# Nanobody mutations against a peptidase S24/S26 domain protein

A binder at this site has to cover exposed hydrophobic side chains while accommodating the acidic and basic groups among them, which are costly to bury without a partner. The target was a Peptidase S24/S26A/S26B/S26C domain-containing protein from Alphaproteobacteria, and the binder a 113-residue nanobody. Every structure and effect reported here was computed rather than measured.

Target sequence: MATGQSSFFEPPVPASALKHPDLRIQQVLCDAMEPTYRRGRDYVMVLPVDRYQYPSIYVIELCGEPIIRRVERRLDGRYEIMTDRKEYSNHFLTHQEFNDCVLGIVVADIKVRDERMIREVTQ

Starting nanobody: QVQLVESGGGLVQPGRSLRLSCAASGYIFGVLLMAWYRQAPGKQRELVASIFIKGRTNYADSVKGRFTISRDNGKNTVYLQMNSLKPEDTAVYYCNVDPSDYWGQGTQVTVSS

In silico complex, binder last:
């Protein structure tokens, strides 16, 4: 119970931590993760990793392109690579294949509320 | 707005070397994956090499052992050392960073006698 008590009393992540240089913002460019992420409208904050951590949403490399997928380790040791949009197929990778293509783990979602205001900042 | 500036291309004889560079700017945070692509006349753009911020690299079979990708994370700059160039390496070379629909003008590499 001590570990659970510690987690319950942990302070929130401070805003300054979100500026850490290891964190990456990545636009969702594909519709494979709908409705979790909408193509072109949503962004994710990614921590670079070179191996599986736990069941989560990851960024993996496919032919030089970073793509966003849900990943879960199966009891047989393979990793299931899933899309949230059901029209797409799931795939399986071995442990080594996953470690050879993983780029990062999604740690936060960024839902853009006012695109016009954001565009004005870049002008 | 992302800006990509490729440089280092040129006309060279077979067997010679070129070093390409590309600086990426406009990102708020560092760049997770950097890559070089090439496009020869009449062909689709193809991946040449990629490099992950933690150092893992990937190469097209046609360039393995001849080309080396590297990056300077402090400058968000990616390099491609091209050795033992062949006429089939002739193409416009483009860099690309993270999922981006933006492409620069590229840098022409021509390998010819």
């Amino acid at each position: 119970m001590a570990t659970g008590q510690s987690s319950f009393f942990e302070p929130p992540v401070p805003a300054s931590a979100l500026k850490h240089p290891d964190l990456r913002i990545q636009q969702v460019l594909c519709d494979a993760m709908e409705p979790t992420y909408r193509r072109g409208r949503d962004y994710v904050m990614v921590l670079p990793v070179d191996r599986y951590q736990y069941p989560s949403i990851y960024v993996i490399e496919l032919c030089g392109e970073p793509i966003i997928r849900r990943v879960e380790r199966r009891l047989d040791g393979r990793y299931e690579i899933m899309t949230d949009r059901k029209e797409y197929s799931n795939h399986f990778l071995t442990h080594q294949e996953f470690n050879d293509c993983v780029l990062g783990i999604v740690v936060a979602d960024i839902k853009v509320r006012d695109e016009r205001m954001i565009r004005e900042v870049t002008q | 707005q992302v800006q990509l500036v490729e440089s280092g291309g040129g006309l060279v004889q077979p067997g010679r070397s070129l070093r390409l560079s590309c600086a990426a700017s406009g990102y708020i945070f560092g760049v997770l994956l950097m890559a070089w692509y090439r496009q020869a006349p009449g062909k689709q753009r193809e991946l040449v090499a990629s490099i992950f911020i933690k150092g893992r690299t990937n190469y097209a079979d046609s360039v393995k052992g001849r080309f080396t990708i590297s990056r300077d994370n402090g400058k968000n700059t990616v390099y491609l050392q091209m050795n033992s160039l062949k006429p089939e390496d002739t193409a416009v070379y483009y860099c690309n960073v993270d999922p981006s629909d933006y492409w620069g003008q590229g840098t022409q590499v021509t390998v010819s006698s």

Numbering runs sequentially along each chain, not by an antibody scheme. Each round mutated the running best, initially the starting nanobody.

## 1. Val31Pro + Lys54Leu

The binder's CDR1 Val31 grazed target Arg24, and its CDR2 Lys54 lay against target Pro48, Val49 and Asp50. With both mutations applied, contact with the target was predicted to weaken. No reliable pose emerged. Proline may have constrained the loop, or leucine may have suited the acidic neighbor poorly.

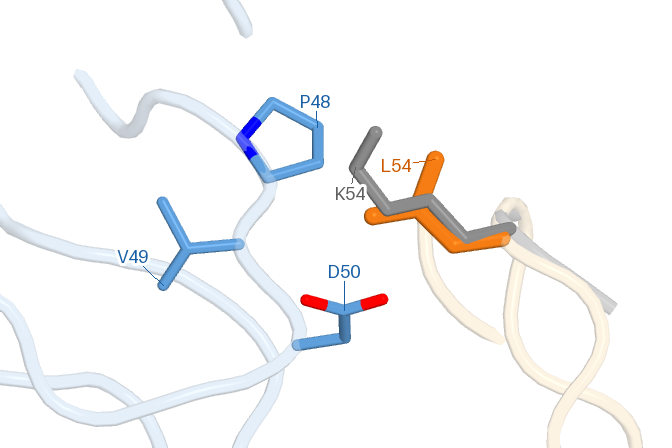
Lys54Leu beside target Pro48, Val49 and Asp50, with the old side chain gray, the new one orange and target residues blue. Here and below, any dashes link polar atoms that lie close in one sampled model; the description keeps to bonds found in a majority of the models.

## 2. Asn58Asp

Asn58, in the binder's CDR2, made only marginal contact with target Glu61. In the modelled complex, Asn58Asp was a strongly affinity-reducing change. The variant could not be placed with confidence. Since the mutation adds negative charge with little change in shape, repulsion from Glu61 is a plausible cause.

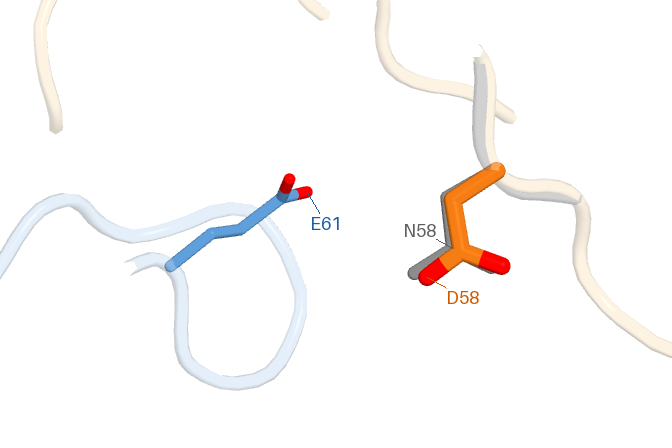
Asn58Asp near target Glu61, with the variant laid onto the earlier pose.

## 3. Ser50Tyr

The binder's CDR2 Ser50 hydrogen-bonded to target Glu61. Ser50Tyr sent predicted binding far below the running best. Its pose was uncertain. Tyrosine keeps a hydroxyl but holds it much farther from the backbone, probably too far to reproduce serine's bond.

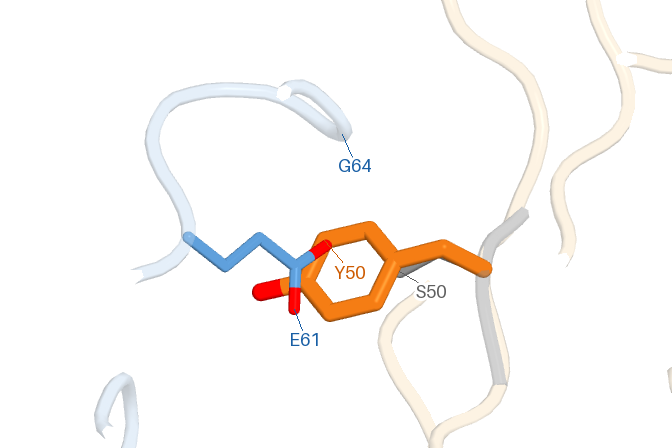
Ser50Tyr near target Glu61 and Gly64, with the variant laid onto the earlier pose.

## 4. Leu33Tyr + Arg56Thr

CDR1 Leu33 rested on target Glu61, Gly64 and Leu103. CDR2 Arg56 hydrogen-bonded to the target backbone at Asn99, Asp100 and Val102, and leaned on Asp100 and Cys101. Where both mutations were made, computed affinity slipped. No dependable pose resulted. Threonine lacks arginine's reach and tyrosine may have crowded leucine's place, so either could have been responsible.

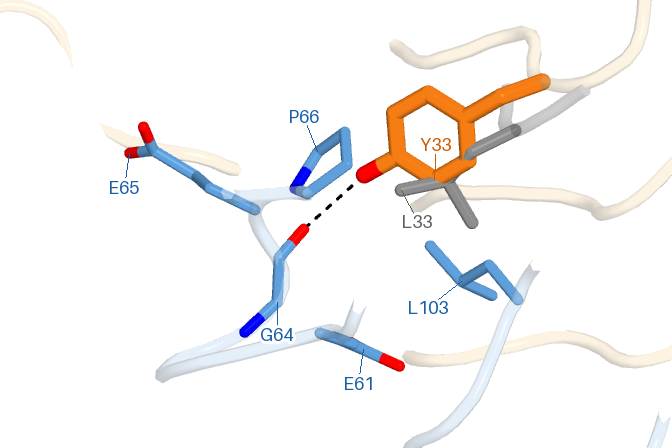
Leu33Tyr among target Glu61, Gly64, Glu65, Pro66 and Leu103.

## 5. Pro99Ile

The binder's CDR3 Pro99 sat against target Gln26 and Leu29. Predicted affinity following Pro99Ile turned out lower. The binding mode was unresolved, leaving no contacts to explain this, although a larger side chain may have been awkward here.

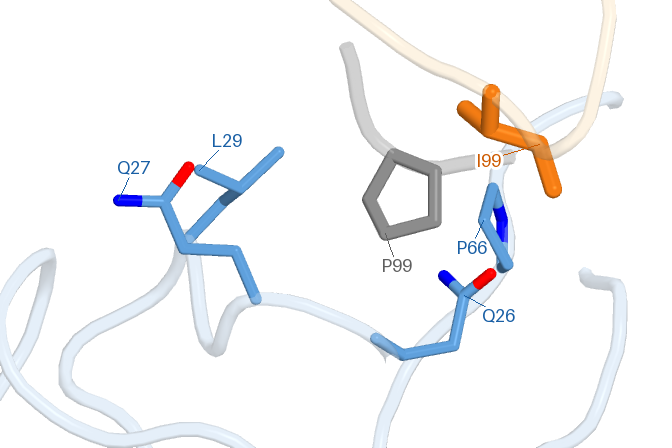
Pro99Ile beside target Gln26, Gln27, Leu29 and Pro66.

## 6. Asn58Lys + Pro99Gly

The binder's Asn58 brushed target Glu61, while its Pro99 contacted target Gln26 and Leu29. The predicted consequence of the pair was greatly strengthened binding, and it became the running best.

Lys58 lay along target Glu61 and Asp100, forming both a salt bridge and a backbone hydrogen bond with Asp100. Gly99 only skimmed target Leu29 and Pro66. Binder Asp98 gained contact with target Gln26, while framework Tyr37 lost its bond to the backbone of target Gly64. A positive charge suiting this acidic patch would agree with round 2, but glycine's share was not separated.

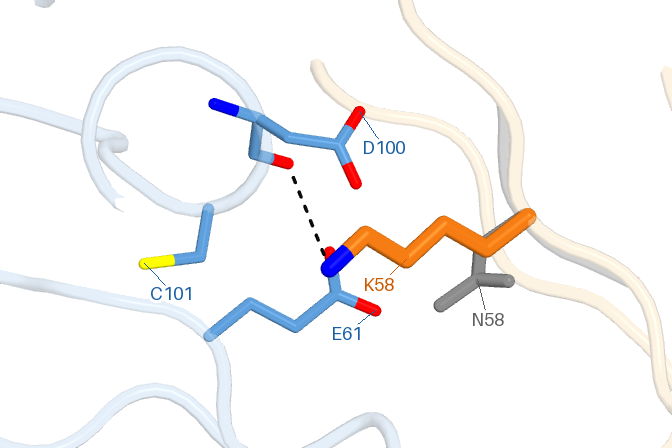
Asn58Lys beside target Glu61, Asp100 and Cys101.

## 7. Leu33Thr

The binder's Leu33 now nestled against target Glu61, Gly64, Glu65 and Leu103. With Leu33Thr applied, contact with the target was expected to weaken sharply. No trustworthy pose was found. Shorter and more polar, threonine probably could not match leucine's fit against this surface.

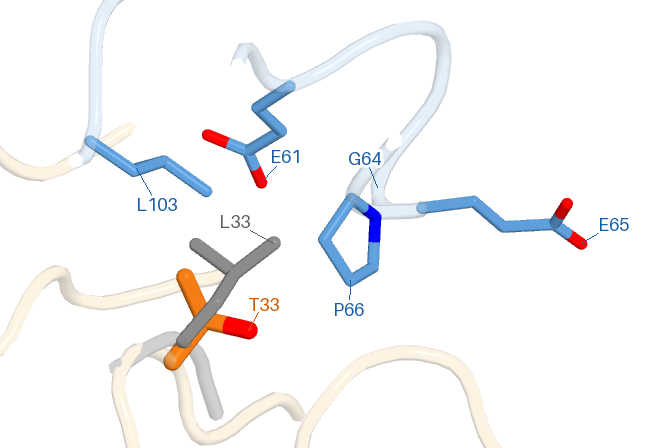
Leu33Thr among target Glu61, Gly64, Glu65, Pro66 and Leu103.

## 8. Phe52Thr

The ring of CDR2 Phe52 covered target Val49, Asp50 and Leu103. Phe52Thr was computed to be a strongly affinity-reducing change. Of those partners, threonine kept only Leu103. Binder Gly30 gained a backbone hydrogen bond to target Arg24, and Arg56 lost its bond to target Asn99. These shifts alone do not establish why the drop was so large.

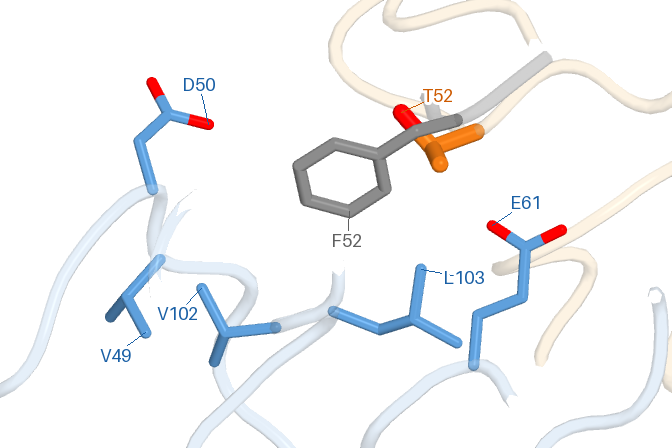
Phe52Thr near target Val49, Asp50, Glu61, Val102 and Leu103.

## 9. Ser50Gly

The binder's Ser50 still donated its hydrogen bond to target Glu61. Ser50Gly put predicted binding far below the running best. The pose was again uncertain. With both removal and enlargement of the side chain faring badly, a short hydroxyl aimed at Glu61 appeared to matter.

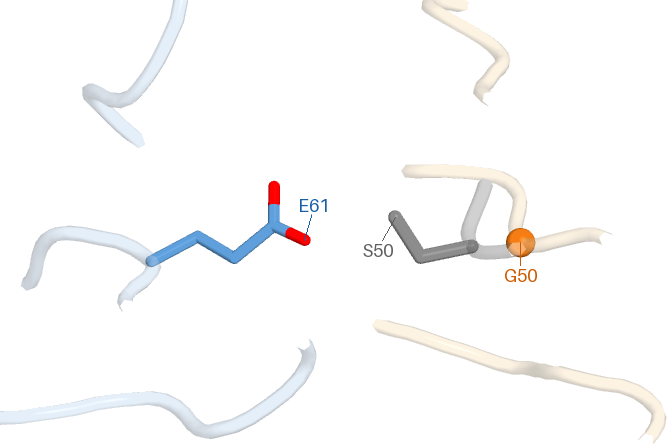
Ser50Gly beside target Glu61.

## 10. Phe52Ala

This round returned to the binder's Phe52, which lay over target Val49, Asp50 and Leu103. With alanine there, modelled affinity climbed, and the mutation was carried forward.

Ala52 scarcely reached Leu103. As with threonine, binder Gly30 gained a bond to target Arg24 and Arg56 lost one to target Asn99. This time Arg56 also formed a salt bridge with target Glu61, while binder Leu32 left target Pro48. The ring was apparently dispensable, and alanine may have left room for a charge pairing that branched threonine did not allow.

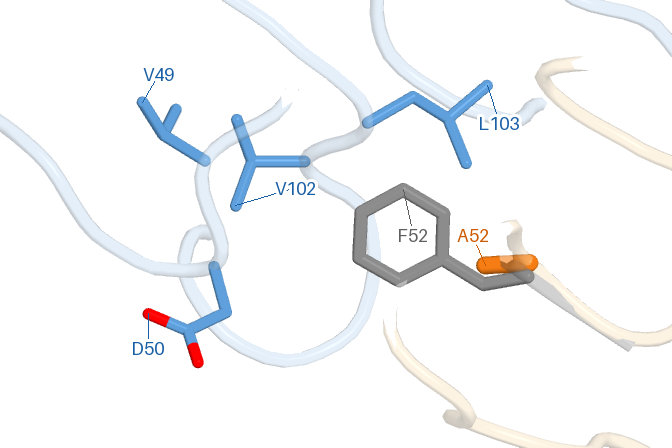
Phe52Ala near target Val49, Asp50, Val102 and Leu103.

## 11. Gly30Asn + Val31Ile

The backbone of CDR1 Gly30 hydrogen-bonded to target Arg24 and Ile25, and Val31 lightly touched Arg24. Predicted affinity following the two mutations turned out lower.

Asn30 kept the Arg24 bond and reached the backbone of target Pro21, but lost Ile25. Ile31 remained peripheral. Among other shifts, binder Leu32 traded target Val46 for Leu103, and Asp98 formed a salt bridge with Arg24. Losing the backbone pairing with the Ile25 strand may have outweighed the additions.

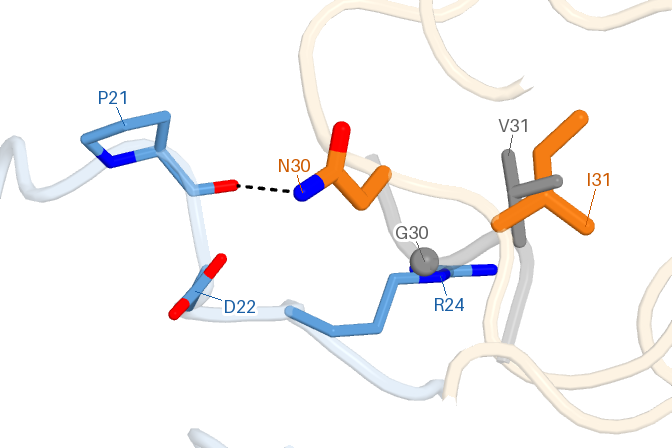
Gly30Asn + Val31Ile near target Pro21, Asp22 and Arg24, with the old binder laid onto the new pose.

## 12. Phe29Leu + Gly99Tyr

CDR1 Phe29 rested on target Ile25, and CDR3 Gly99 skirted target Leu29, Glu65 and Pro66. The computed consequence was greatly weakened binding.

The binder's new leucine touched target Ile25 and Tyr43. Tyr99 hydrogen-bonded to target Glu61 and pressed on Gly64 and Glu65, both of which binder Leu33 lost. Binder Arg71 also came close to the like-charged target Arg24. Tyrosine may have displaced Leu33, consistent with bulk being unwelcome at 99, though its effect was not isolated.

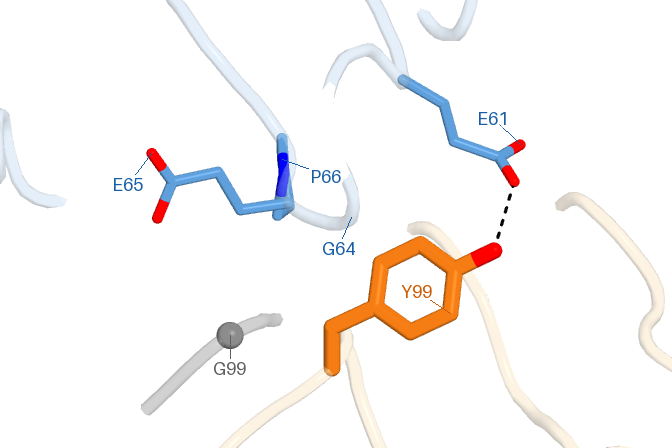
Gly99Tyr beside target Glu61, Gly64, Glu65 and Pro66.

## 13. Gly30Glu + Leu32Met

The binder's Gly30 made backbone bonds to target Arg24 and Ile25, while CDR1 Leu32 fitted against target Arg24, Gln26, Val46 and Val59. With these mutations applied, contact was predicted to weaken markedly.

Glu30 formed a salt bridge with Arg24 but lost both backbone bonds. Met32 stayed on Arg24 and otherwise moved to target Pro48 and Leu103. As in round 11, the Ile25 pairing and Val46 contact vanished together, and a new charge pair apparently did not compensate.

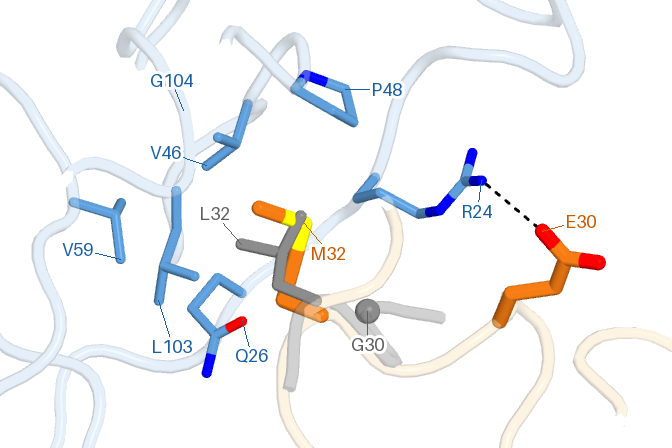
Gly30Glu + Leu32Met near target Arg24, Gln26, Val46, Pro48, Val59, Leu103 and Gly104.

## 14. Lys54Gln + Asp98Asn

The binder's Lys54 lay across target Pro48, Val49 and Asp50, and CDR3 Asp98 touched target Gln26. The pair moved predicted binding up and became the running best.

Gln54 hydrogen-bonded to the backbone of target Val49 and Leu103, and Asn98 bonded through its own backbone to Gln26. In CDR1, the bonds to target Ile25 and Arg24 passed from Gly30 to Phe29 and Val31, respectively, and Leu32 lost target Val59. Glutamine's amide, both donor and acceptor, seems well suited to exposed backbone, but either mutation could have driven the gain.

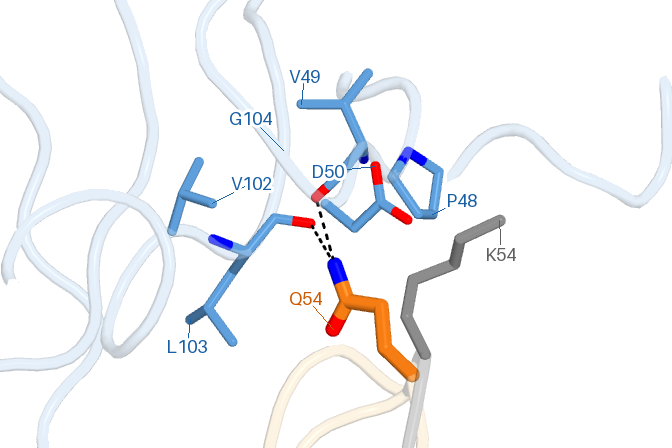
Lys54Gln among target Pro48, Val49, Asp50, Val102, Leu103 and Gly104.

## 15. Gln54Tyr + Ser100Asp

The binder's Gln54 bridged the backbone of target Val49 and Leu103, whereas CDR3 Ser100 had no consistent partner. In the modelled complex, this variant was strongly affinity-reducing.

Tyr54 covered target Val49, Asp50 and Leu103, with one backbone bond to Val102 replacing glutamine's two. The new aspartate merely grazed target Leu29, and binder Val31 lost its Arg24 bond. Both the lost bonds and the unpaired charge may have contributed.

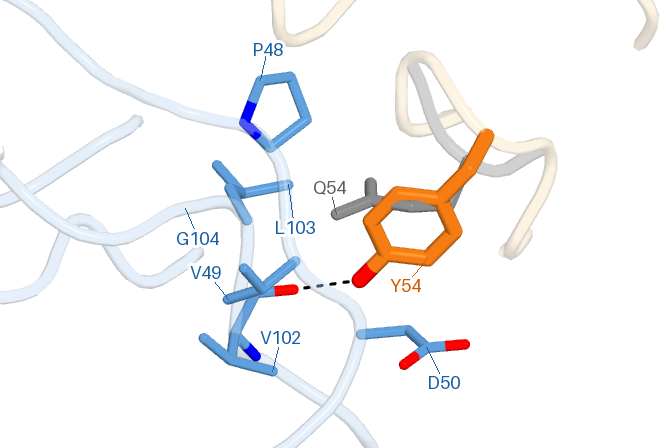
Gln54Tyr among target Pro48, Val49, Asp50, Val102, Leu103 and Gly104.

## 16. Phe29Ser + Gln54Tyr

The binder's Phe29 paired backbones with target Ile25 and contacted Ile25 and Tyr43, while Gln54 bonded to target Val49 and Leu103. Predicted binding went down against the running best.

Ser29 bonded to the Ile25 backbone but gave up Tyr43, and Asn98 switched from a backbone to a side-chain bond with target Gln26. Tyr54 sat as before, and Val31 again lost its Arg24 bond. This repetition cast suspicion on tyrosine, although it was never tried alone.

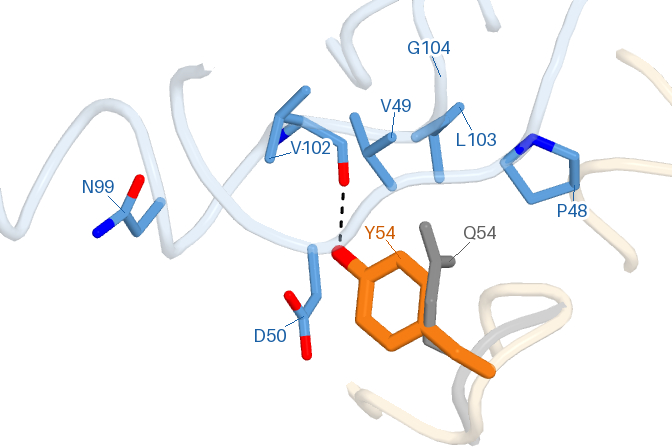
Gln54Tyr near target Pro48, Val49, Asp50, Asn99, Val102, Leu103 and Gly104.

## 17. Val31Asp + Lys58Gln

The binder's Val31 made a backbone bond to target Arg24, and Lys58 contacted target Glu61 and was tied to Asp100 by a salt bridge and a backbone bond. Where both were mutated, computed affinity fell steeply. No credible pose remained. Neutral glutamine cannot form the salt bridge, and aspartate may also have unsettled CDR1.

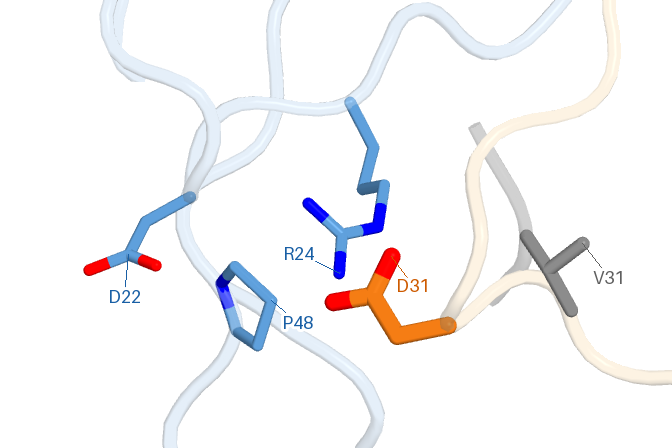
Val31Asp near target Asp22, Arg24 and Pro48, with the variant laid onto the earlier pose.

## 18. Arg56Lys + Lys58Gln

The binder's Arg56 formed a salt bridge with target Glu61 and bonded to the backbone of Asp100, Cys101 and Val102, while Lys58 paired with Asp100. Predicted affinity following these mutations turned out lower.

Lys56 bonded instead to the backbone of target Asp50 and Asn99, still touching Asp100, and Gln58 retained only contact with Glu61. Losing both salt bridges probably explains the decline. Despite its charge, lysine did not reproduce the network of arginine's broad guanidinium group.

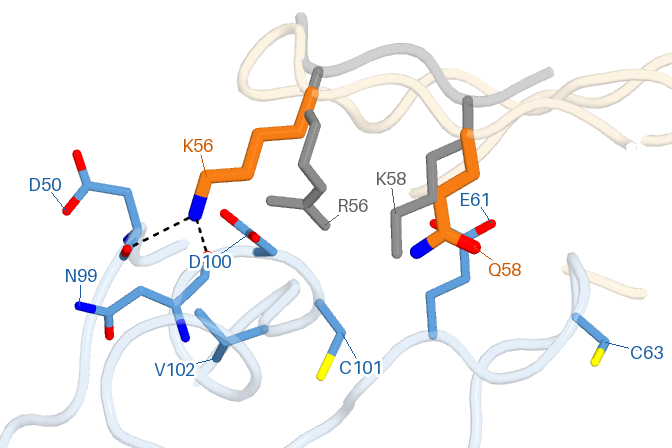
Arg56Lys + Lys58Gln near target Asp50, Glu61, Cys63, Asn99, Asp100, Cys101 and Val102.

## The final design and what this target wants

The best design came from round 14 and carried Phe52Ala + Lys54Gln + Asn58Lys + Asp98Asn + Pro99Gly. Its interface was confidently modelled, and its predicted binding far exceeded that of the start.

Final nanobody: QVQLVESGGGLVQPGRSLRLSCAASGYIFGVLLMAWYRQAPGKQRELVASIAIQGRTKYADSVKGRFTISRDNGKNTVYLQMNSLKPEDTAVYYCNVNGSDYWGQGTQVTVSS

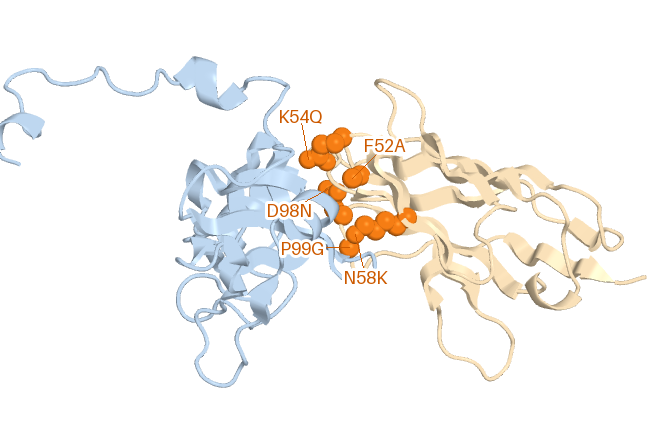
The final complex, with the target pale blue, the binder pale orange and side chains that differ from the start as orange spheres.

The predictions favored a CDR2 that complements the target's acidic patch, with Ser50 and Arg56 engaging target Glu61 and Lys58 engaging target Asp100. They also favored a small alanine at binder position 52 and, as part of paired mutations, glutamine at 54, asparagine at 98 and glycine at 99.

CDR1 did best with its backbone bonded to target Arg24 and Ile25, supported by hydrophobic Phe29, Leu32 and Leu33. Framework Tyr37 and Leu47, never mutated, completed the final interface around target Gly64.

The predictions argued against aspartate at binder position 58, replacing Ser50, threonine at 33 or 52, and bulk at 99. Less certainly, they disfavored tyrosine at 54, replacing Gly30, and giving up Arg56 or Lys58. Added contacts tended not to pay when they came at the expense of existing backbone hydrogen bonds.